# Side-chain swaps in an antibody Fv against a bAvd-like protein

The target is a bacterial bAvd-like domain-containing protein.

Target sequence: MLIVKKAYDFSKWLLLHTGKFPKSYRFSIAVRIENSILEFTELVAVANMRNVKRPLLEQADEVLTRLRILVRLSFDMKFISLNSYEFGSSQISELGKMLGGWIKKA

Starting Fv, numbered sequentially along each chain: VH: QVQLVQSGAEVKKPGASVKVSCKASGYNFISDHIHWVRQAPGQGLEWIGYIEPVIGVPYYNQKFKNRVTMTRDTSTSTAYMELSRLRSEDTAVYYCARLEVPPGGVYDFMGIWGQGTTLTVSS VL: DIQMTQSPSSLSASVGDRVTITCKASQSVYYNSNNYLNWYQQKPGKAPKLLIYAASNLQSGVPSRFSGSGSGTDFTLTISPVQAEDFATYYCQQNLYRPYTFGAGTKLELK

Predicted complex (target, then binder):
């Protein structure tokens, strides 16, 4: 399933970048980002297996919104460069487009 | 030490394709984007695009979008740029460059460059 | 696309001179507390070498006789005093807006 694969691939990229965060932010911002992409991946994977999908997809949308905020915060806090922020933001937007299309059908 | 070693010079006819390789060593290949830049004889520098090596997602200068393909092989730490439907104006030296972030910094730049690959396109 | 205009296109100098090269962006390259403007040196047959990043920061290993200044749209590279190894072509480059774009270059020649 394309959205699950894309979320999985993005989680690899995110883990690489959060691993570079200052040590003092590992148990706050870095962990929250990591948990958010993993939660999103789980929600969309489980939704694929359920008859009633919309509650899980709407929850995934809320998680994606949180992830976008945390990634922007990481850029504003100078934990990631402009190039990394632009890439991460673009991947979140791609996931949002896929999820939005799925919600319309659910 | 950090190195980018590119494939050798190429001579091609118009309409053909070329694939240039860029082998990285001395650092974690997937940690940074690889950019591609070209320079026609006696001319300035032109940015072609980059590839993000963790996922393999490229970003292309729109000027080249329909003719360029960037890929990578993480098992060999190698980035590739393929340019198709070659024209005489594609004659240039093609460079790969590693994006870097200075210590403690948040600004990225092309700090390590390959030696360049000369492409000649002539009939 | 952001156009980067360098001047002069070439200049002659003697060892010991002070040299100034300018670069003008067609729109501001300042964003989120950074000027996204870099300076490169290139010698014949060699890849470009980064000298200055973010308008004014020296790259590691670059001599302090190189300096960068400016903000927004107008930037300057200064070499003082010029040394024999500084005769090369210099490029400015912006990396805020894609596509990244370079100036046409300024060739520094021995007088």
């Amino acid at each position: 399933m394309l959205i699950v694969k894309k979320a999985y691939d993005f989680s690899k990229w995110l883990l690489l970048h959060t691993g570079k965060f200052p040590k003092s932010y590992r148990f706050s911002i870095a962990v929250r980002i990591e948990n958010s992409i993993l939660e999103f991946t789980e929600l969309v994977a489980v939704a694929n297996m359920r008859n009633v999908k919309r509650p899980l997809l709407e929850q995934a949308d809320e998680v994606l919104t949180r992830l976008r905020i945390l990634v922007r915060l990481s850029f504003d806090m100078k934990f990631i460069s402009l190039n990394s922020y632009e890439f991460g933001s673009s991947q979140i937007s791609e996931l949002g487009k896929m999820l939005g299309g799925w919600i319309k059908k659910a | 030490q950090v190195q980018l070693v590119q494939s050798g010079a190429e001579v091609k006819k118009p309409g053909a394709s070329v694939k240039v390789s860029c082998k990285a060593s001395g650092y974690n290949f997937i940690s940074d984007h690889i950019h591609w830049v070209r320079q026609a004889p006696g001319q300035g520098l032109e940015w072609i695009g980059y590839i993000e090596p963790v996922i393999g997602v490229p970003y292309y200068n729109q000027k080249f979008k329909n003719r360029v393909t960037m890929t990578r092989d993480t098992s060999t730490s190698t980035a590739y740029m393929e340019l198709s439907r070659l024209r005489s104006e594609d004659t240039a030296v093609y460079y790969c460059a590693r994006l870097e972030v200075p210590p403690g910094g948040v600004y990225d730049f092309m700090g390590i460059w390959g030696q360049g690959t000369t492409l000649t396109v002539s009939s | 696309d952001i156009q980067m205009t360098q001047s002069p296109s070439s200049l002659s100098a003697s060892v010991g001179d002070r040299v100034t090269i300018t670069c003008k962006a067609s729109q501001s390259v300042y964003y989120n507390s950074n000027n996204y403007l870099n300076w490169y040196q290139q010698k014949p047959g060699k890849a470009p070498k980064l000298l200055i990043y973010a308008a004014s920061n020296l790259q590691s290993g670059v001599p302090s006789r190189f300096s960068g200044s400016g903000s927004g749209t107008d930037f300057t590279l200064t070499i003082s005093p010029v040394q024999a190894e500084d005769f090369a072509t210099y490029y400015c480059q912006q990396n805020l807006y894609r596509p990244y774009t370079f100036g046409a270059g300024t060739k520094l020649e021995l007088k």

None of these binders has been made or assayed; all structures and binding effects are predictions.

## Design 1: light N95L and R98K

The starting Fv is the first baseline. In CDR-L3, light N95 grazes target L82, while light R98 lies against target E86 and forms a salt bridge with it. After the two swaps, predicted affinity is higher, and this design becomes the baseline.

Light K98 keeps the salt bridge, suggesting that a positive charge is enough without arginine's extra packing. Light L95 remains marginal, and heavy D108 shifts its packing from target S81 to N83. Neither swap can be credited alone.

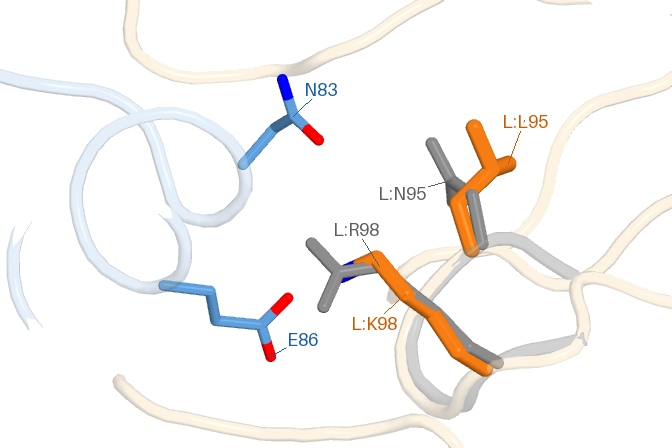
Light R98K and N95L near target N83 and E86, with old side chains gray, new ones orange and target residues blue. Dashes in these pictures mark polar contacts in a single prediction; the text counts only contacts that most of the models share.

## Design 2: heavy D108Q and light K98N

Heavy D108 in CDR-H3 hydrogen-bonds to target S81 and the backbone of N83, while light K98 pairs with target E86. Modelling suggests that these swaps severely hinder recognition, so the baseline stays.

No reliable bound structure emerges. Both charges are removed, and the longer glutamine probably fits poorly where aspartate meets the start of a target helix.

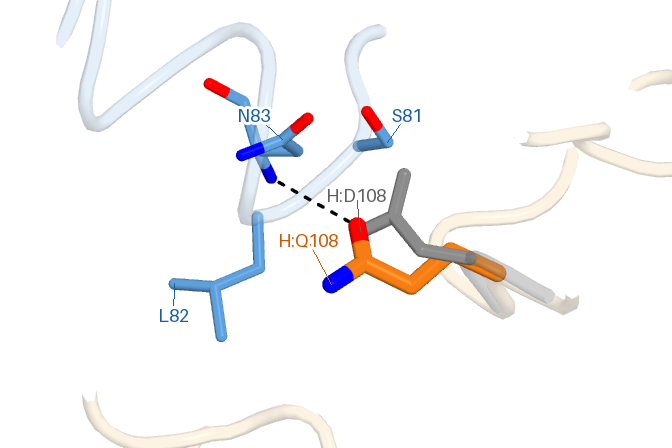
Heavy D108Q with target S81, L82 and N83.

## Design 3: heavy I55R and light N32L

Heavy I55 in CDR-H2 rests against target D9, W13 and F87. Light N32 in CDR-L1 touches target F75 and hydrogen-bonds through its backbone to target K78. The computed verdict on this variant is strongly detrimental.

Its placement on the target is too uncertain to assign contacts. Putting a long, charged arginine into a largely aromatic patch may be costly, though the leucine could also contribute.

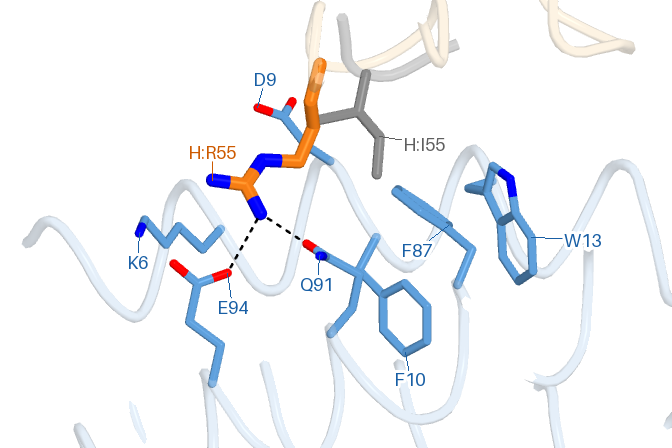
Heavy I55R among target residues including D9, W13 and F87.

## Design 4: light Y100F

Light Y100 in CDR-L3 hydrogen-bonds to target N83, and phenylalanine lacks its hydroxyl. The model reports essentially unaltered binding, and the swap is not kept.

Light F100 has no persistent contact with the target, which suggests that the hydrogen bond adds little.

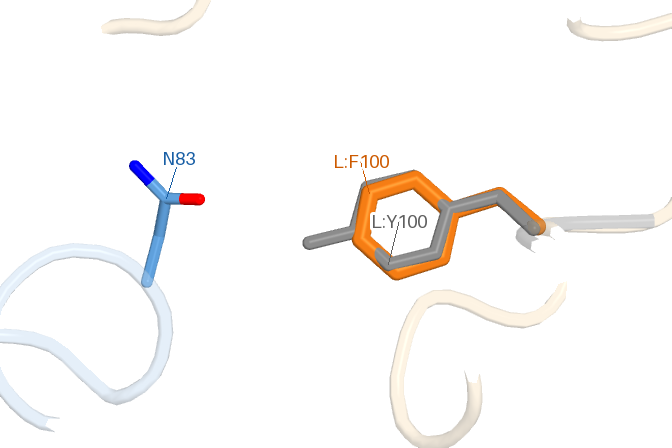
Light Y100F beside target N83.

## Design 5: light Y100H

The same tyrosine, bonded to target N83, now gives way to a smaller polar ring. Carrying light Y100H, the binder is predicted to hold the target about as well as the baseline, which is retained.

Histidine also makes no lasting contact. Two different replacements thus point to a dispensable bond, perhaps because water can take its place.

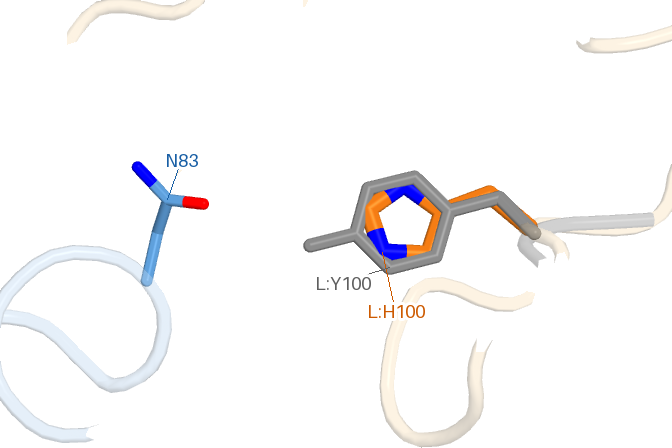
Light Y100H beside target N83.

## Design 6: heavy Y50L and V57L

In CDR-H2, heavy Y50 brushes target N83 and F87, and heavy V57 sits against target F87. After both become leucine, predicted affinity is lower.

Heavy L57 still meets target F87, but heavy L50 only skims target N83. Losing the tyrosine ring or crowding position 57 may spoil the fit, although the small contact changes leave the cause open.

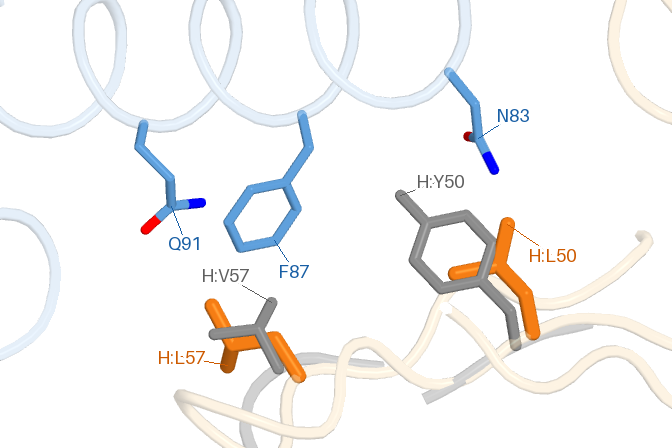
Heavy V57L and Y50L with target N83, F87 and Q91.

## Design 7: heavy H33I and light K98N

Heavy H33 in CDR-H1 hydrogen-bonds to target N83 and touches F87, while light K98 supplies the salt bridge to target E86. The model suggests that this pair of swaps greatly weakens recognition.

Heavy I33 hardly reaches target N83, and light N98 has no stable partner on the target. New contacts, from heavy E52 to target W13 and heavy Y59 to target F87, apparently cannot offset the lost polar interactions.

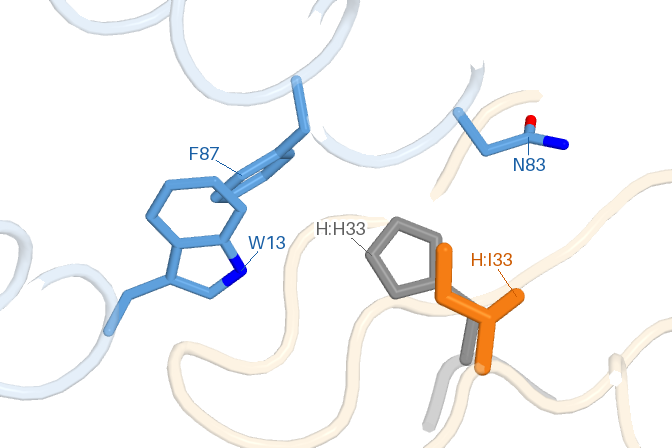
Heavy H33I with target W13, N83 and F87.

## Design 8: heavy I55P and L99N

Heavy I55 contacts target D9, W13 and F87, and heavy L99 in CDR-H3 leans on target N83. The prediction for these swaps is impaired binding.

Heavy P55 and its neighbour V54 both lose contact with target W13. Hydrogen bonds appear from heavy N99 to target N83 and from heavy E52 to target W13, but they may be a poor exchange for nonpolar cover over the tryptophan.

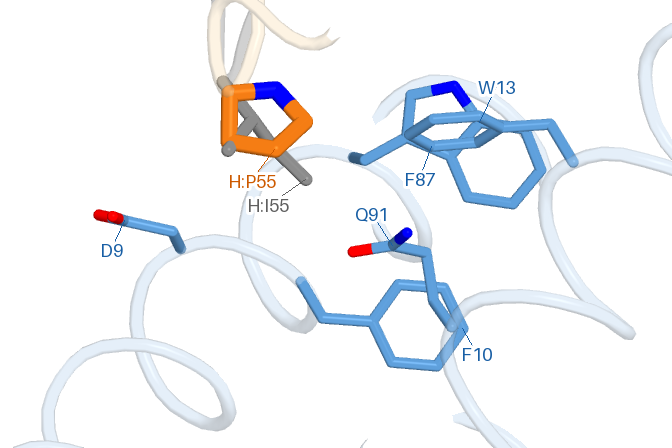
Heavy I55P with target D9, F10, W13, F87 and Q91.

## Design 9: heavy E52I and light K98H

Heavy E52 in CDR-H2 lies against target W13 and F87, and light K98 pairs with target E86. With both swaps, the modelled interaction is far weaker than the baseline's.

No dependable binding arrangement is found. Branched isoleucine may fit badly beside the rings, while histidine, shorter than lysine and mostly neutral, is unlikely to preserve the salt bridge.

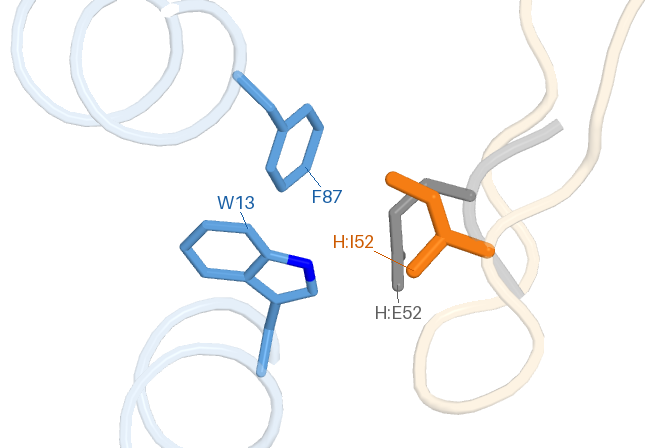
Heavy E52I with target W13 and F87.

## Design 10: heavy V54R

Heavy V54 in CDR-H2 touches target K12 and W13. After the swap to arginine, computed affinity is about the same, and the baseline keeps valine.

Heavy R54 retains both contacts and reaches target L16. Hydrogen bonds from heavy S31 to target K20 and light Y100 to target N83 disappear. Arginine's hydrocarbon stem probably stands in for valine.

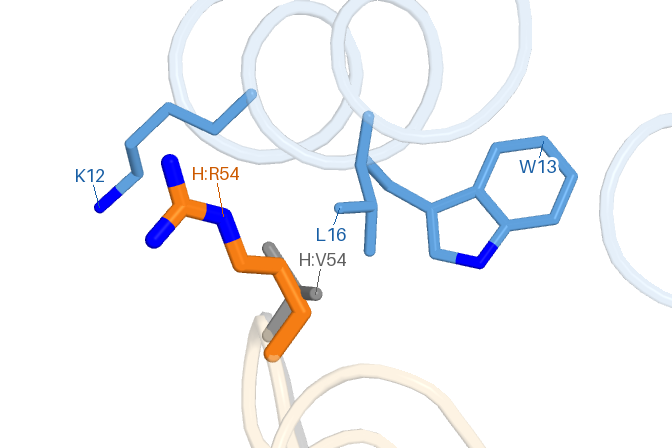
Heavy V54R with target K12, W13 and L16.

## Design 11: heavy Y50P and light Y31P

Heavy Y50 lightly contacts target N83 and F87, while light Y31 in CDR-L1 nestles against target F75 and L82. The double proline variant is predicted to be detrimental.

Neither proline keeps hold of the target. Polar links also vanish between heavy H33 and target N83, light N32 and target K78, and light K98 and target E86. Such widespread losses suggest that proline's constrained backbone distorts the loops.

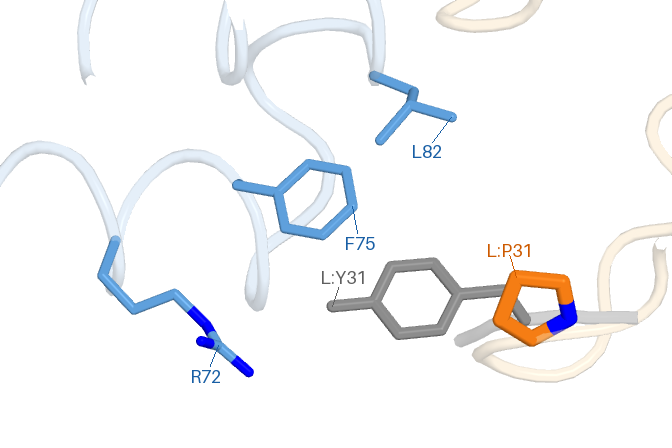
Light Y31P with target R72, F75 and L82.

## Design 12: light L96Y and K98N

In CDR-L3, light L96 grazes target L82 and E86, close to the salt bridge made by light K98. The model returns poorer binding for these swaps.

Light Y96 settles against target L82, and heavy Y59 gains contacts with target F87 and S90. However, the salt bridge is gone, light Y31 leaves target L82, and light N32 leaves target F75. The missing charge is a plausible cause, as is displacement of CDR-L1 by the new ring.

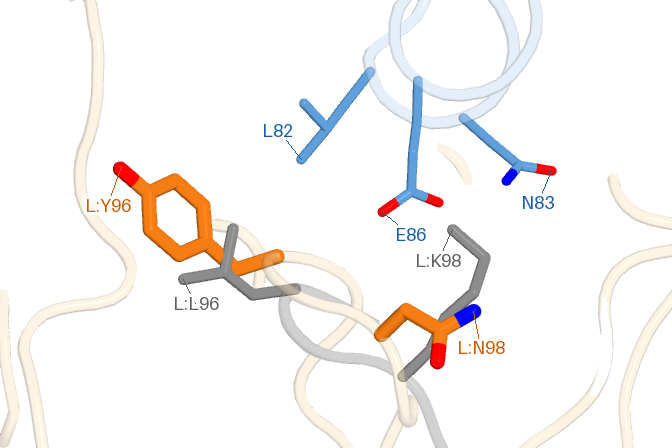
Light L96Y and K98N with target L82, N83 and E86.

## Design 13: heavy H33T

Heavy H33 hydrogen-bonds to target N83 and rests on F87. Carrying threonine here, the binder forms a stronger predicted interaction than the baseline and replaces it.

Heavy T33 keeps the hydrogen bond but gives up the contact with target F87. A compact polar group may meet the asparagine with less strain. Isoleucine in design 7 cannot make this bond, which fits that reading, although it comes with a second swap.

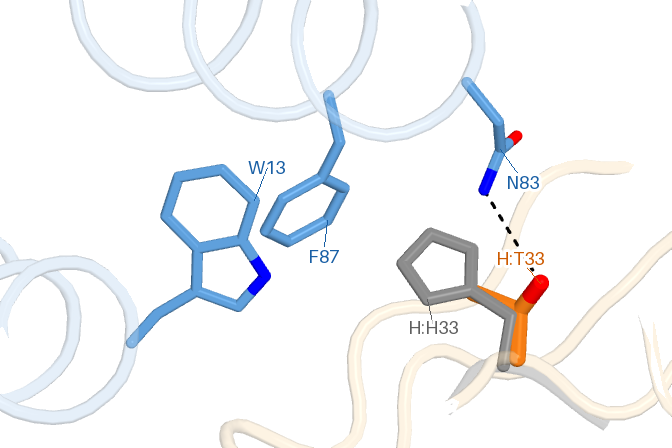
Heavy H33T with target W13, N83 and F87.

## Design 14: heavy S31W and L99H

In this baseline, heavy S31 in CDR-H1 only skims target L16 and K20, and heavy L99 lies against target N83. After the swaps, expected affinity is lower.

Heavy W31 presses on target L16 and K20, adding a backbone hydrogen bond to the latter. Heavy H99 still meets target N83, while heavy D108 shifts its packing from target N83 to L82. These contacts do not readily explain the decline.

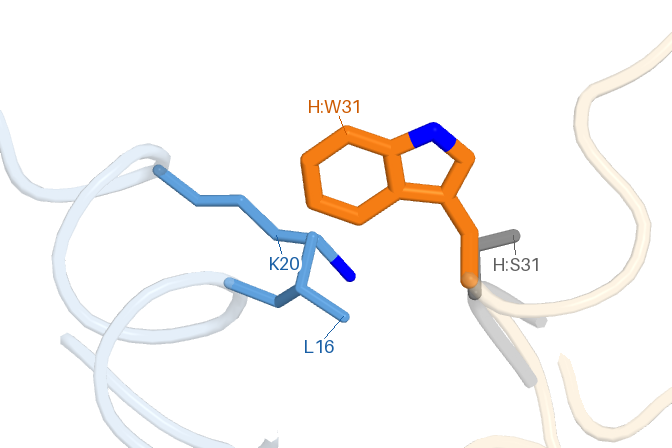
Heavy S31W with target L16 and K20.

## Design 15: light N34Y and L96K

Light N34 in CDR-L1 just reaches target K78, and light L96 sits at the fringe of target L82 and E86. Modelling suggests that the swaps enhance recognition, and both enter the baseline.

Light Y34 lies against target K78, plausibly because an aromatic ring suits lysine's long side chain. Light K96 stays peripheral, though its charge may complement target E86. Heavy Y50 now engages target F87, heavy V106 meets target S81, and light K98 hydrogen-bonds to target N83, while light Y31 loses a bond to target R72. The two swaps' contributions cannot be separated.

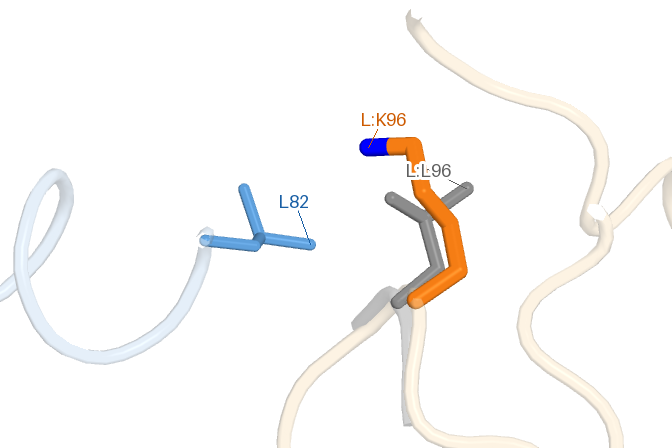
Light L96K beside target L82.

## Design 16: heavy E52N and light K96L

Heavy E52 spans target W13 and F87. Light K96, at the edge of target L82 and E86, returns to leucine. The computed verdict is highly detrimental, and neither swap is kept.

Heavy N52 reaches only target F87. Heavy T33 and light K98 lose their hydrogen bonds to target N83, and heavy Y50 slips off target F87. Glutamate's length may help seat the whole interface, but the reversion could share responsibility.

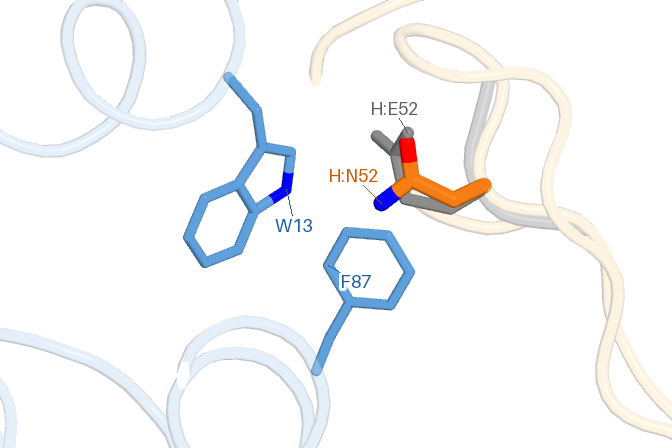
Heavy E52N with target W13 and F87.

## What the target wants from a binder

Design 15 is the best overall, with far better predicted binding than the start. It carries heavy H33T and light N34Y, N95L, L96K and R98K.

Final sequence: VH: QVQLVQSGAEVKKPGASVKVSCKASGYNFISDTIHWVRQAPGQGLEWIGYIEPVIGVPYYNQKFKNRVTMTRDTSTSTAYMELSRLRSEDTAVYYCARLEVPPGGVYDFMGIWGQGTTLTVSS VL: DIQMTQSPSSLSASVGDRVTITCKASQSVYYNSYNYLNWYQQKPGKAPKLLIYAASNLQSGVPSRFSGSGSGTDFTLTISPVQAEDFATYYCQQLKYKPYTFGAGTKLELK

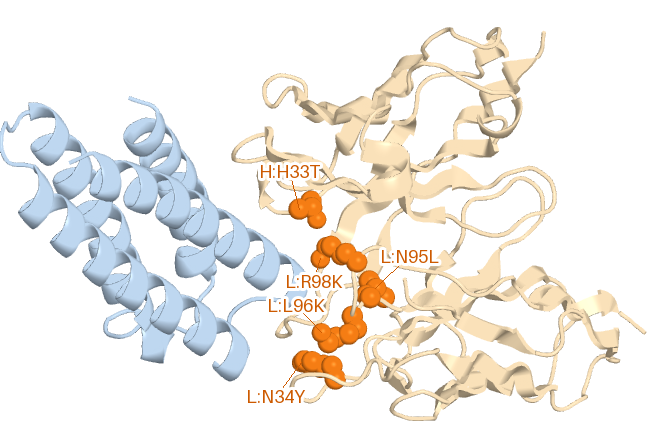
The final complex, with the target pale blue, the binder pale orange and side chains that differ from the start as orange spheres.

The predictions favor polar partners around target S81, N83 and E86: a small hydrogen-bonding residue at heavy 33, aspartate at heavy 108 and a positive charge at light 98. Every design lacking that charge fares worse, though each also carries another swap. Only the benefit of heavy T33 is seen in isolation.

On either side, they favor close packing. Heavy Y50, E52, V54, I55 and V57 cover the patch around target W13 and F87. Light Y31, N32, Y34 and Y36 cover target F75, K78 and L82, with nonpolar heavy L99 and V106 nearby. Light 100 tolerates phenylalanine or histidine, and heavy 54 tolerates arginine, without predicted gain.

The paired swaps argue against prolines in the contacting loops, uncovering target W13, and removing the charged partners of target S81 and E86. Added bulk or extra contacts do not by themselves improve predicted binding.